# Mutating a minibinder against a DinB family protein

A lysine, with its long hydrocarbon stem and charged tip, sits near the end of a helix in a DinB family protein from Phycisphaerae. That helix and a nearby loop formed the site for a 63-residue minibinder.

Target sequence (possibly one domain of the protein): MSDDQHLLRHMLAVIAYRGGNVLRNAPADFGATRIRDDTRSAVEILAHINDVLYWGLTKVQGDPVLNERPAGKWREQLDDFYDLLARFDETLRSMDELPCSPARLLAGPLADTLTHIGQLATLRKLAGSPVRGESYFAADIETGRVGPDQAAPVKEKR

Starting binder: MTRREFRAEFVARLRELFARFGIDLDEEEAFAMFDLADIPGDDPEAFEEVLAQIERILRRQAR

Computed backbone of the complex, before any changes:
Amino acid sequence: MSDDQHLLRHMLAVIAYRGGNVLRNAPADFGATRIRDDTRSAVEILAHINDVLYWGLTKVQGDPVLNERPAGKWREQLDDFYDLLARFDETLRSMDELPCSPARLLAGPLADTLTHIGQLATLRKLAGSPVRGESYFAADIETGRVGPDQAAPVKEKR
Amino acid sequence: MTRREFRAEFVARLRELFARFGIDLDEEEAFAMFDLADIPGDDPEAFEEVLAQIERILRRQAR
């Protein structure tokens, strides 16, 4: 596995860690939270994250597919998020070499996912269920750990 | 006013609004909420309507 593949896998671990903080313990109706009728709700944002991750995964597999499916239920999108991270991580771990630019994967689907995770964090505050901030520089993020079980914060913010 | 100035004013107003409800909204989170609000152009009427809608949501959560 190349240094680029390892770094991309670490980025997936960052997504799992930061995404997990926002997705964990969300209120039952969080998926319907939106600023206004013409903006994405939380479940629509998570569905978009999953479409972007799926595109990234299929791009690495050599046959990119962009599906823009209607959002479903929050639980379905939550399960898909972790399934896609696990599949993406395993694909990067096991493949001989990347068929596409690692810099473009970082700038595109992976950075886009983090932007949308930040949007979900903001919607948590709007829904009255804020997530406590932390230093992600200090966070215990481990390459290959892309599931819902993540380390506790090392340095919490107020 | 420029889009950057419009955004900066929205962010400042948003942070003040959340602070009135005891919620600390940092600058990065406020920028994310500006992007989510999708306010067309630099429309001052839409600007105020979005802040009013956010305030109504926050008042319901405070009950």

All structures and effects on binding were computed, and none was tested experimentally.

In the starting model, binder F18, I23, D24 and E29 surrounded that lysine, target K125. The binder's second helix crossed target I35, Q119 and T122, while its third reached target I35, L126 and A127. At each step, a script mutated the best binder so far, called the parent sequence.

## Step 1: F18L and D24E

F18L with D24E was predicted to make a poorer binder. F18, in helix 1, had rested against target K125 and L126, while the backbone of loop residue D24 hydrogen-bonded to K125. The variant could not be placed reliably, perhaps because leucine covered less surface than the ring. The parent sequence stayed.

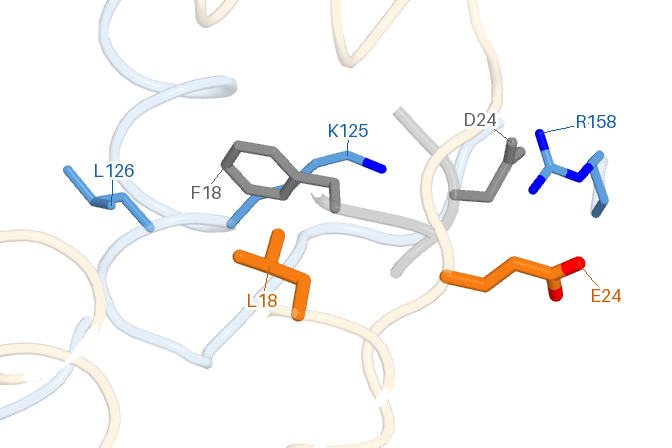
F18L and D24E near target K125, L126 and R158, with old side chains gray, new ones orange and target residues blue. Here and below, any dashes link polar atoms that lie close in one sampled model; the text goes by what most predictions agree on, which may be fewer bonds.

## Step 2: L36F and I39L

For the L36F/I39L variant, binding probably deteriorated. L36, in helix 2, had nestled among target I35, Q119 and L123, whereas loop residue I39 only grazed target R36. No dependable complex emerged, possibly because phenylalanine was too bulky, and the pair was dropped.

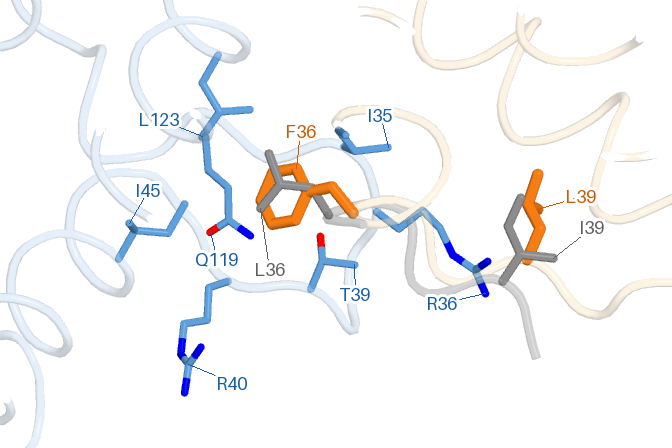
L36F and I39L near target I35, R36, Q119 and L123.

## Step 3: I23L and A37N

With I23L and A37N, the modeled interaction was strengthened. Both positions nevertheless loosened: loop residue 23 only brushed target K125, and residue 37, in helix 2, lost its backbone hydrogen bond to target R36. Elsewhere, binder F18 and L25 gained contact with target T122, and the A32 backbone bonded to target Q119, while M33 and L36 left target I35. A small repositioning may explain the gain. This became the parent sequence.

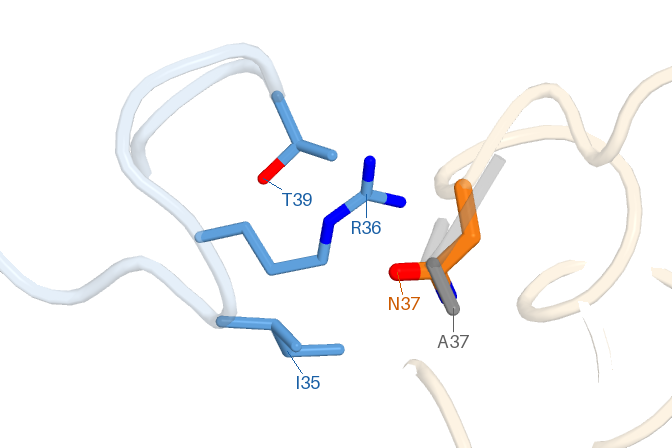
A37N beside target I35, R36 and T39.

## Step 4: Q53I and I57M

The Q53I/I57M mutant showed greatly enhanced predicted binding. In helix 3, Q53 had hydrogen-bonded to the backbone of target I35; isoleucine gave up that bond but lay against both I35 and R36. M57 still spanned target I35 and L126, and binder Q61 shifted from L126 toward G128. Better nonpolar coverage plausibly outweighed the lost bond. Both mutations were carried forward.

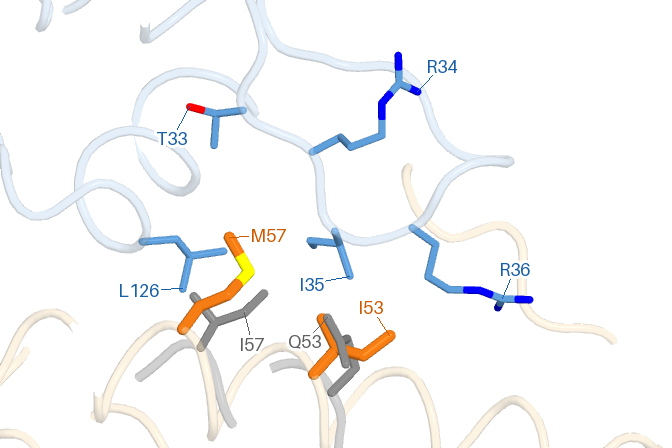
Q53I and I57M beside target I35, R36 and L126.

## Step 5: M33V and I54R

Against the new parent sequence, M33V with I54R was predicted to bind far more weakly. M33, in helix 2, had covered target Q119 and T122, and I54, in helix 3, had touched target I35. Shortening one and charging the other may have spoiled that packing. The binder's position became uncertain, and neither mutation was kept.

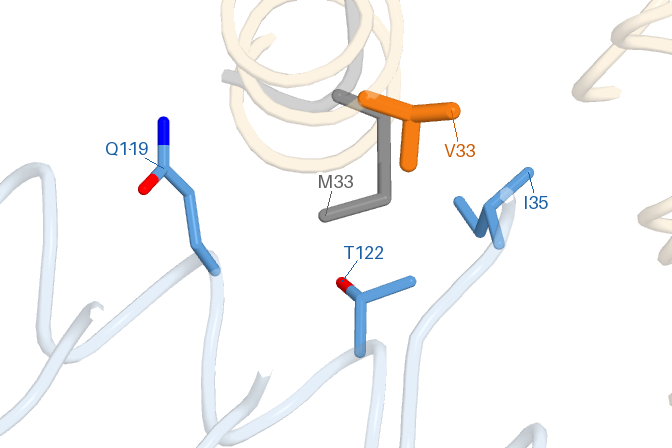
M33V near target I35, Q119 and T122, with the variant overlaid on the earlier pose.

## Step 6: A32N and D35T

Binding probably deteriorated sharply with A32N and D35T, both in helix 2. The A32 backbone had bonded to target Q119, which binder D35 scarcely reached. So close an approach may have left no room for asparagine. The variant had no trustworthy placement and was discarded.

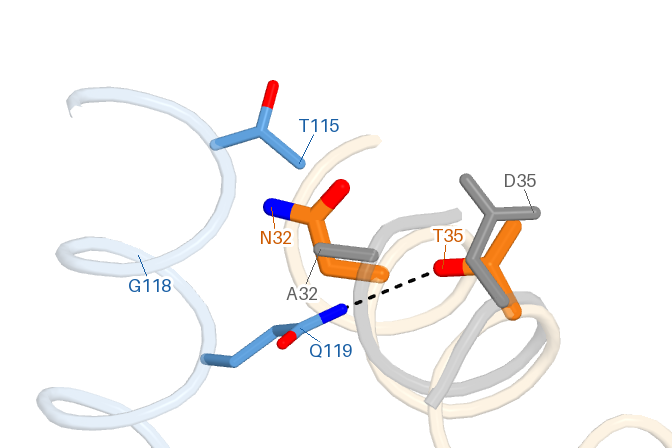
A32N and D35T near target T115, G118 and Q119.

## Step 7: L36E and Q61R

L36E with Q61R greatly weakened the modeled interaction. Binder L36 had by now settled against target R40, I45 and Q119, and Q61, late in helix 3, against target A127 and G128. Despite the nearby R40, a partly buried glutamate may have cost too much lost hydration. No binding mode was well defined, and the parent sequence stood.

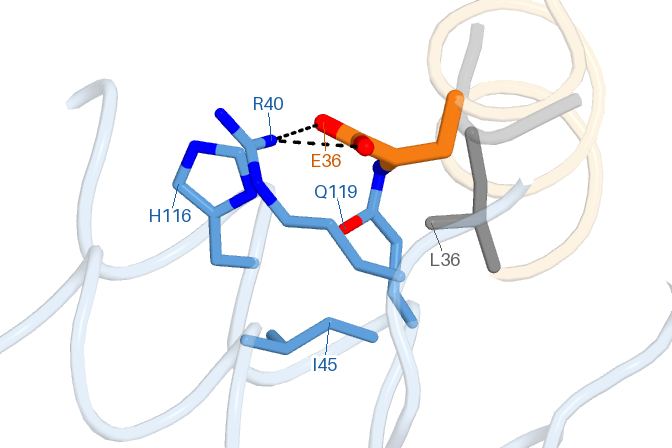
L36E among target R40, I45, H116 and Q119.

## Step 8: D24F and L58E

The D24F/L58E mutant had much diminished predicted binding and was set aside. Binder D24 had bonded to target K125 through its backbone, while L58, in helix 3, had leaned on target L126. A charge against that leucine could explain why no convincing complex formed, though D24F may have contributed.

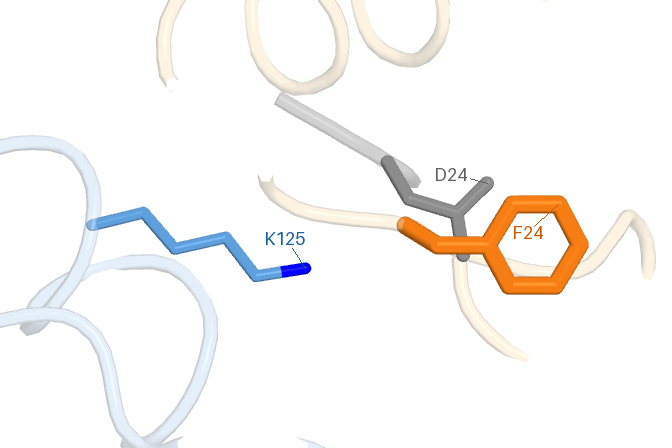
D24F near target K125, with the variant superimposed on the earlier pose.

## Step 9: L25Q and E29M

L25Q with E29M was predicted to leave a far poorer binder. Loop residue L25 had touched target T122, and E29, in helix 2, had formed a salt bridge with target K125. Glutamine was more polar than leucine, and methionine could not pair with a charge. Either might explain the unreliable placement; neither was retained.

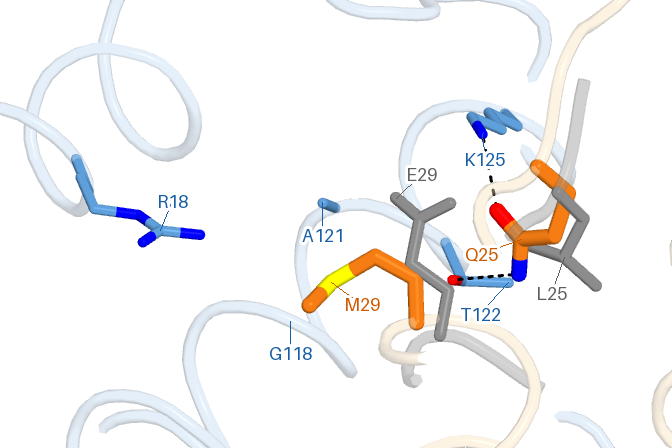
L25Q and E29M near target T122 and K125.

## Step 10: L36E and Q61K

For L36E with Q61K, binding probably fell steeply, and the pair was rejected. As in step 7, charges replaced the leucine facing target I45 and the glutamine facing target G128, leaving the complex ill defined. The shared glutamate was suspect, but both variants also made position 61 positive.

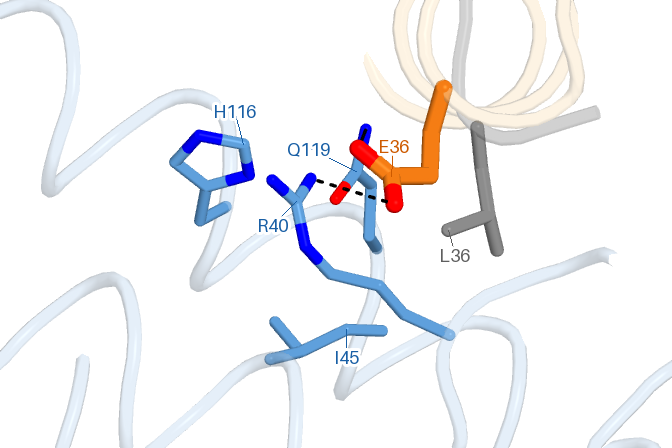
L36E beside target R40, I45, H116 and Q119.

## Step 11: D24M and Q61I

In the D24M/Q61I variant, the modeled interaction was weakened. Binder M24 preserved the backbone bond to target K125, so that bond did not require aspartate. I61 touched target L126 and G128 instead of A127 and G128, possibly placing a nonpolar group against exposed backbone. The parent sequence remained.

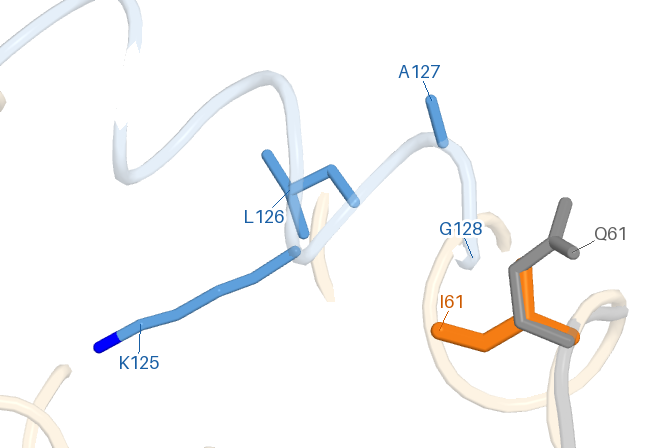
Q61I beside target K125, L126, A127 and G128.

## Step 12: L23W and Q61L

The L23W/Q61L mutant showed severely diminished predicted binding. Tryptophan added considerable bulk to a binder loop that had just skimmed target K125, and leucine removed the amide beside target A127 and G128. Either could have left the binder without a clear position, and both were abandoned.

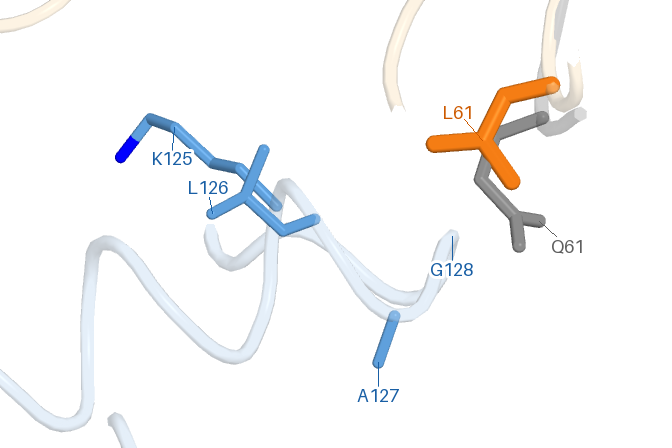
Q61L near target K125, L126, A127 and G128.

## Step 13: A32G and Q61N

A32G with Q61N was predicted to make a better binder. G32 kept the backbone bond to target Q119. The shorter amide of N61 hydrogen-bonded to the backbone of target L126 while still touching G128, a good match for the exposed carbonyls at a helix end. Binder N37 also gained contact with target I35, and I54 with L126. The mutations, whose contributions were not separated, entered the parent sequence.

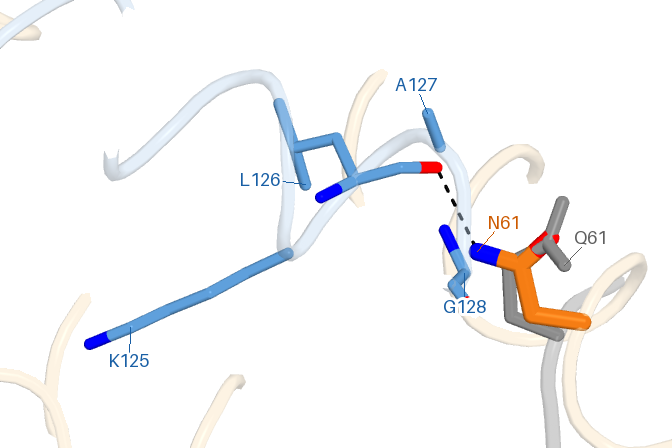
Q61N beside target K125, L126, A127 and G128.

## Step 14: M33N and L58V

With M33N and L58V, binding probably deteriorated greatly. Both shortened a binder side chain, one facing target Q119 and T122, the other target L126. As in step 5, lost reach at position 33 may have mattered. The model gave no credible arrangement, and the pair was dropped.

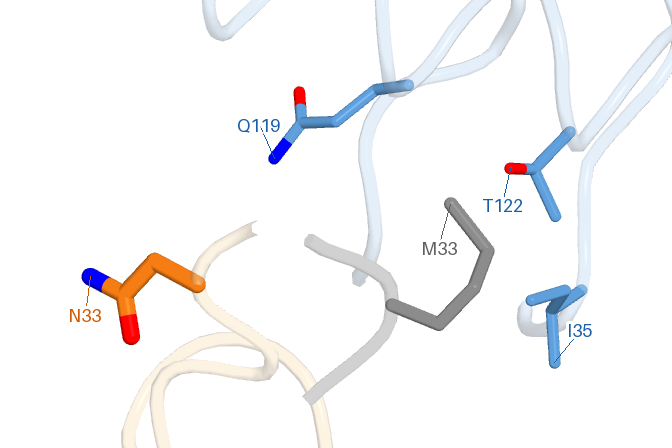
M33N near target I35, Q119 and T122, with the variant placed in the earlier pose.

## Step 15: P44E and F47M

P44E and F47M strengthened the modeled interaction and were carried forward. Neither helix 3 position touched the target consistently, before or after, so contacts did not explain the gain. An effect on the binder's own fold was possible.

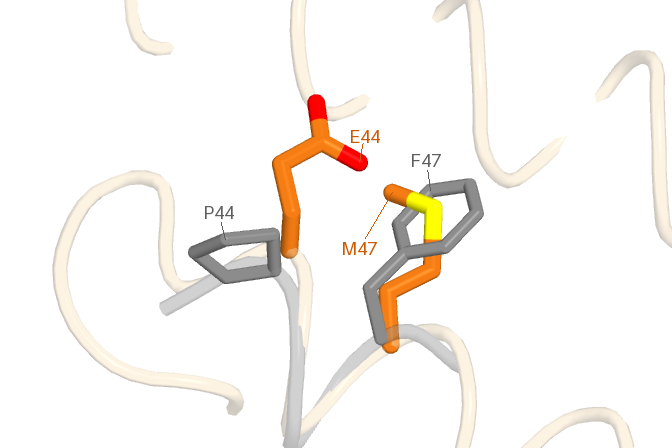
P44E and F47M, with no target residue close enough to be drawn.

## Step 16: L25I and M57L

The L25I/M57L mutant had greatly diminished predicted binding and was not kept. Binder residue 25 remained at the fringe of target T122 and K125. Where M57 had pressed against target I35 and L126, leucine only grazed them and R34, although binder L36 gained target T39. Methionine's reach seemed to suit this gap.

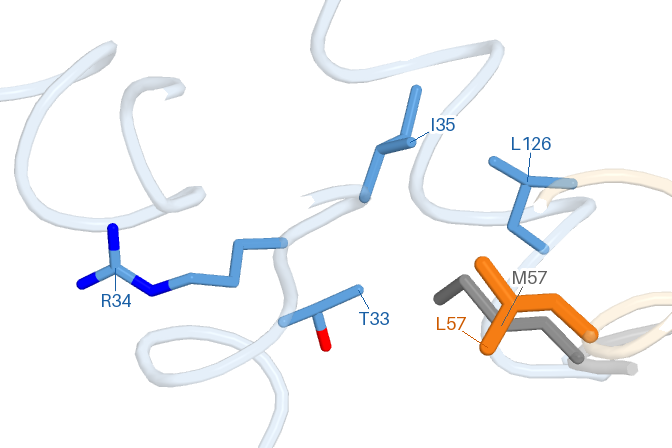
M57L near target T33, R34, I35 and L126.

## Step 17: E29R and G32N

E29R with G32N was predicted to leave a much poorer binder. Arginine put a like charge where binder E29 had paired with target K125, and asparagine again added bulk beside target Q119. Repulsion or crowding could explain the unsettled complex. The parent sequence stayed.

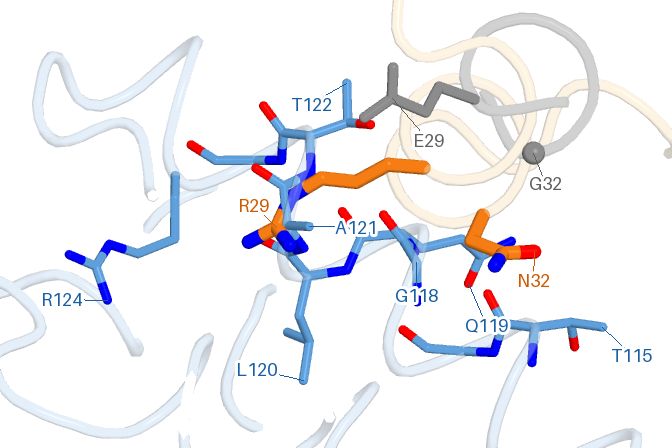
E29R and G32N near target Q119, T122 and R124, with the variant overlaid on the earlier pose.

## Step 18: F18Y and D35S

For F18Y with D35S, binding probably worsened sharply. Binder F18 had fitted against target T122, K125 and L126, while D35 hardly met target Q119. A hydroxyl may have been unwelcome in the ring's largely nonpolar surroundings. No reliable placement was found, and both were discarded.

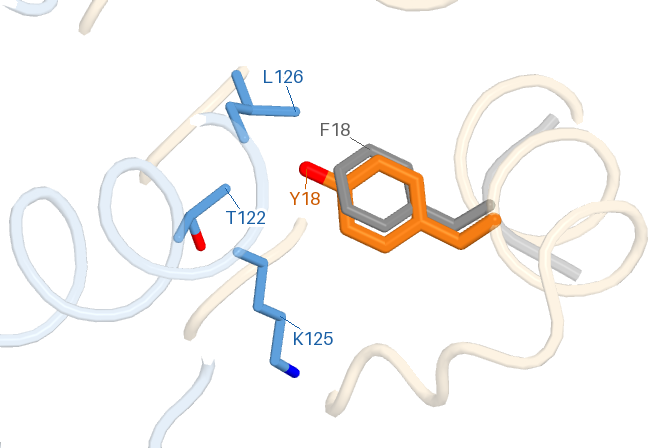
F18Y beside target T122, K125 and L126.

## Step 19: D35N and A46V

With D35N and A46V, the modeled interaction was roughly preserved. Binder residue 35 still only brushed target Q119, and residue 46, in helix 3, target R36. These edge positions apparently tolerated modest changes, and the parent sequence was retained.

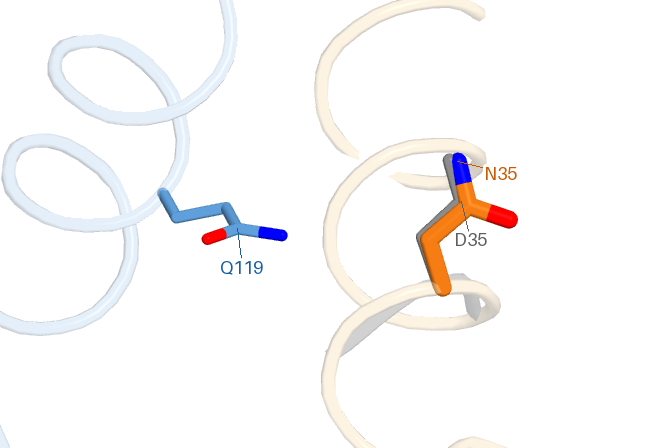
D35N beside target Q119.

## The resulting design

The best design came from step 15 and carried I23L, A32G, A37N, P44E, F47M, Q53I, I57M and Q61N. It was predicted to bind far better than the start, with a confidently modeled interface.

Final binder: MTRREFRAEFVARLRELFARFGLDLDEEEAFGMFDLNDIPGDDEEAMEEVLAIIERMLRRNAR

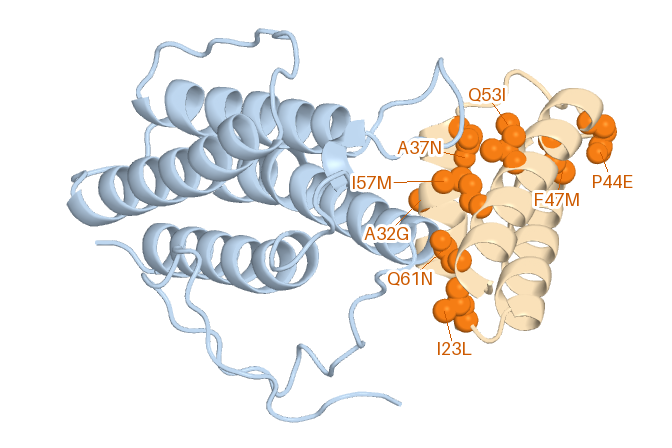
The final complex, with the target pale blue, the binder pale orange and mutated side chains as orange spheres.

## What the target wants from a binder

The predictions favored nonpolar coverage of target I35 and L126 by binder I53, I54, M57 and L58. They also favored phenylalanine at binder position 18, a long methionine at 33 across target Q119 and T122, and leucine at 36 against target R40, I45 and Q119.

Polar contacts completed the modeled interface. Binder E29 and the D24 backbone held target K125, a tiny residue at 32 brought its backbone to target Q119, and the N37 backbone bonded to target R36. A short amide at 61 reached the backbone of target L126.

The predictions disfavored charges at binder positions 36, 54 and 58, shorter side chains at 33 and 57, added bulk at 32, loss of the acid at 29, and basic or nonpolar residues at 61. Because mutations always came in pairs, each single-position preference remained an inference.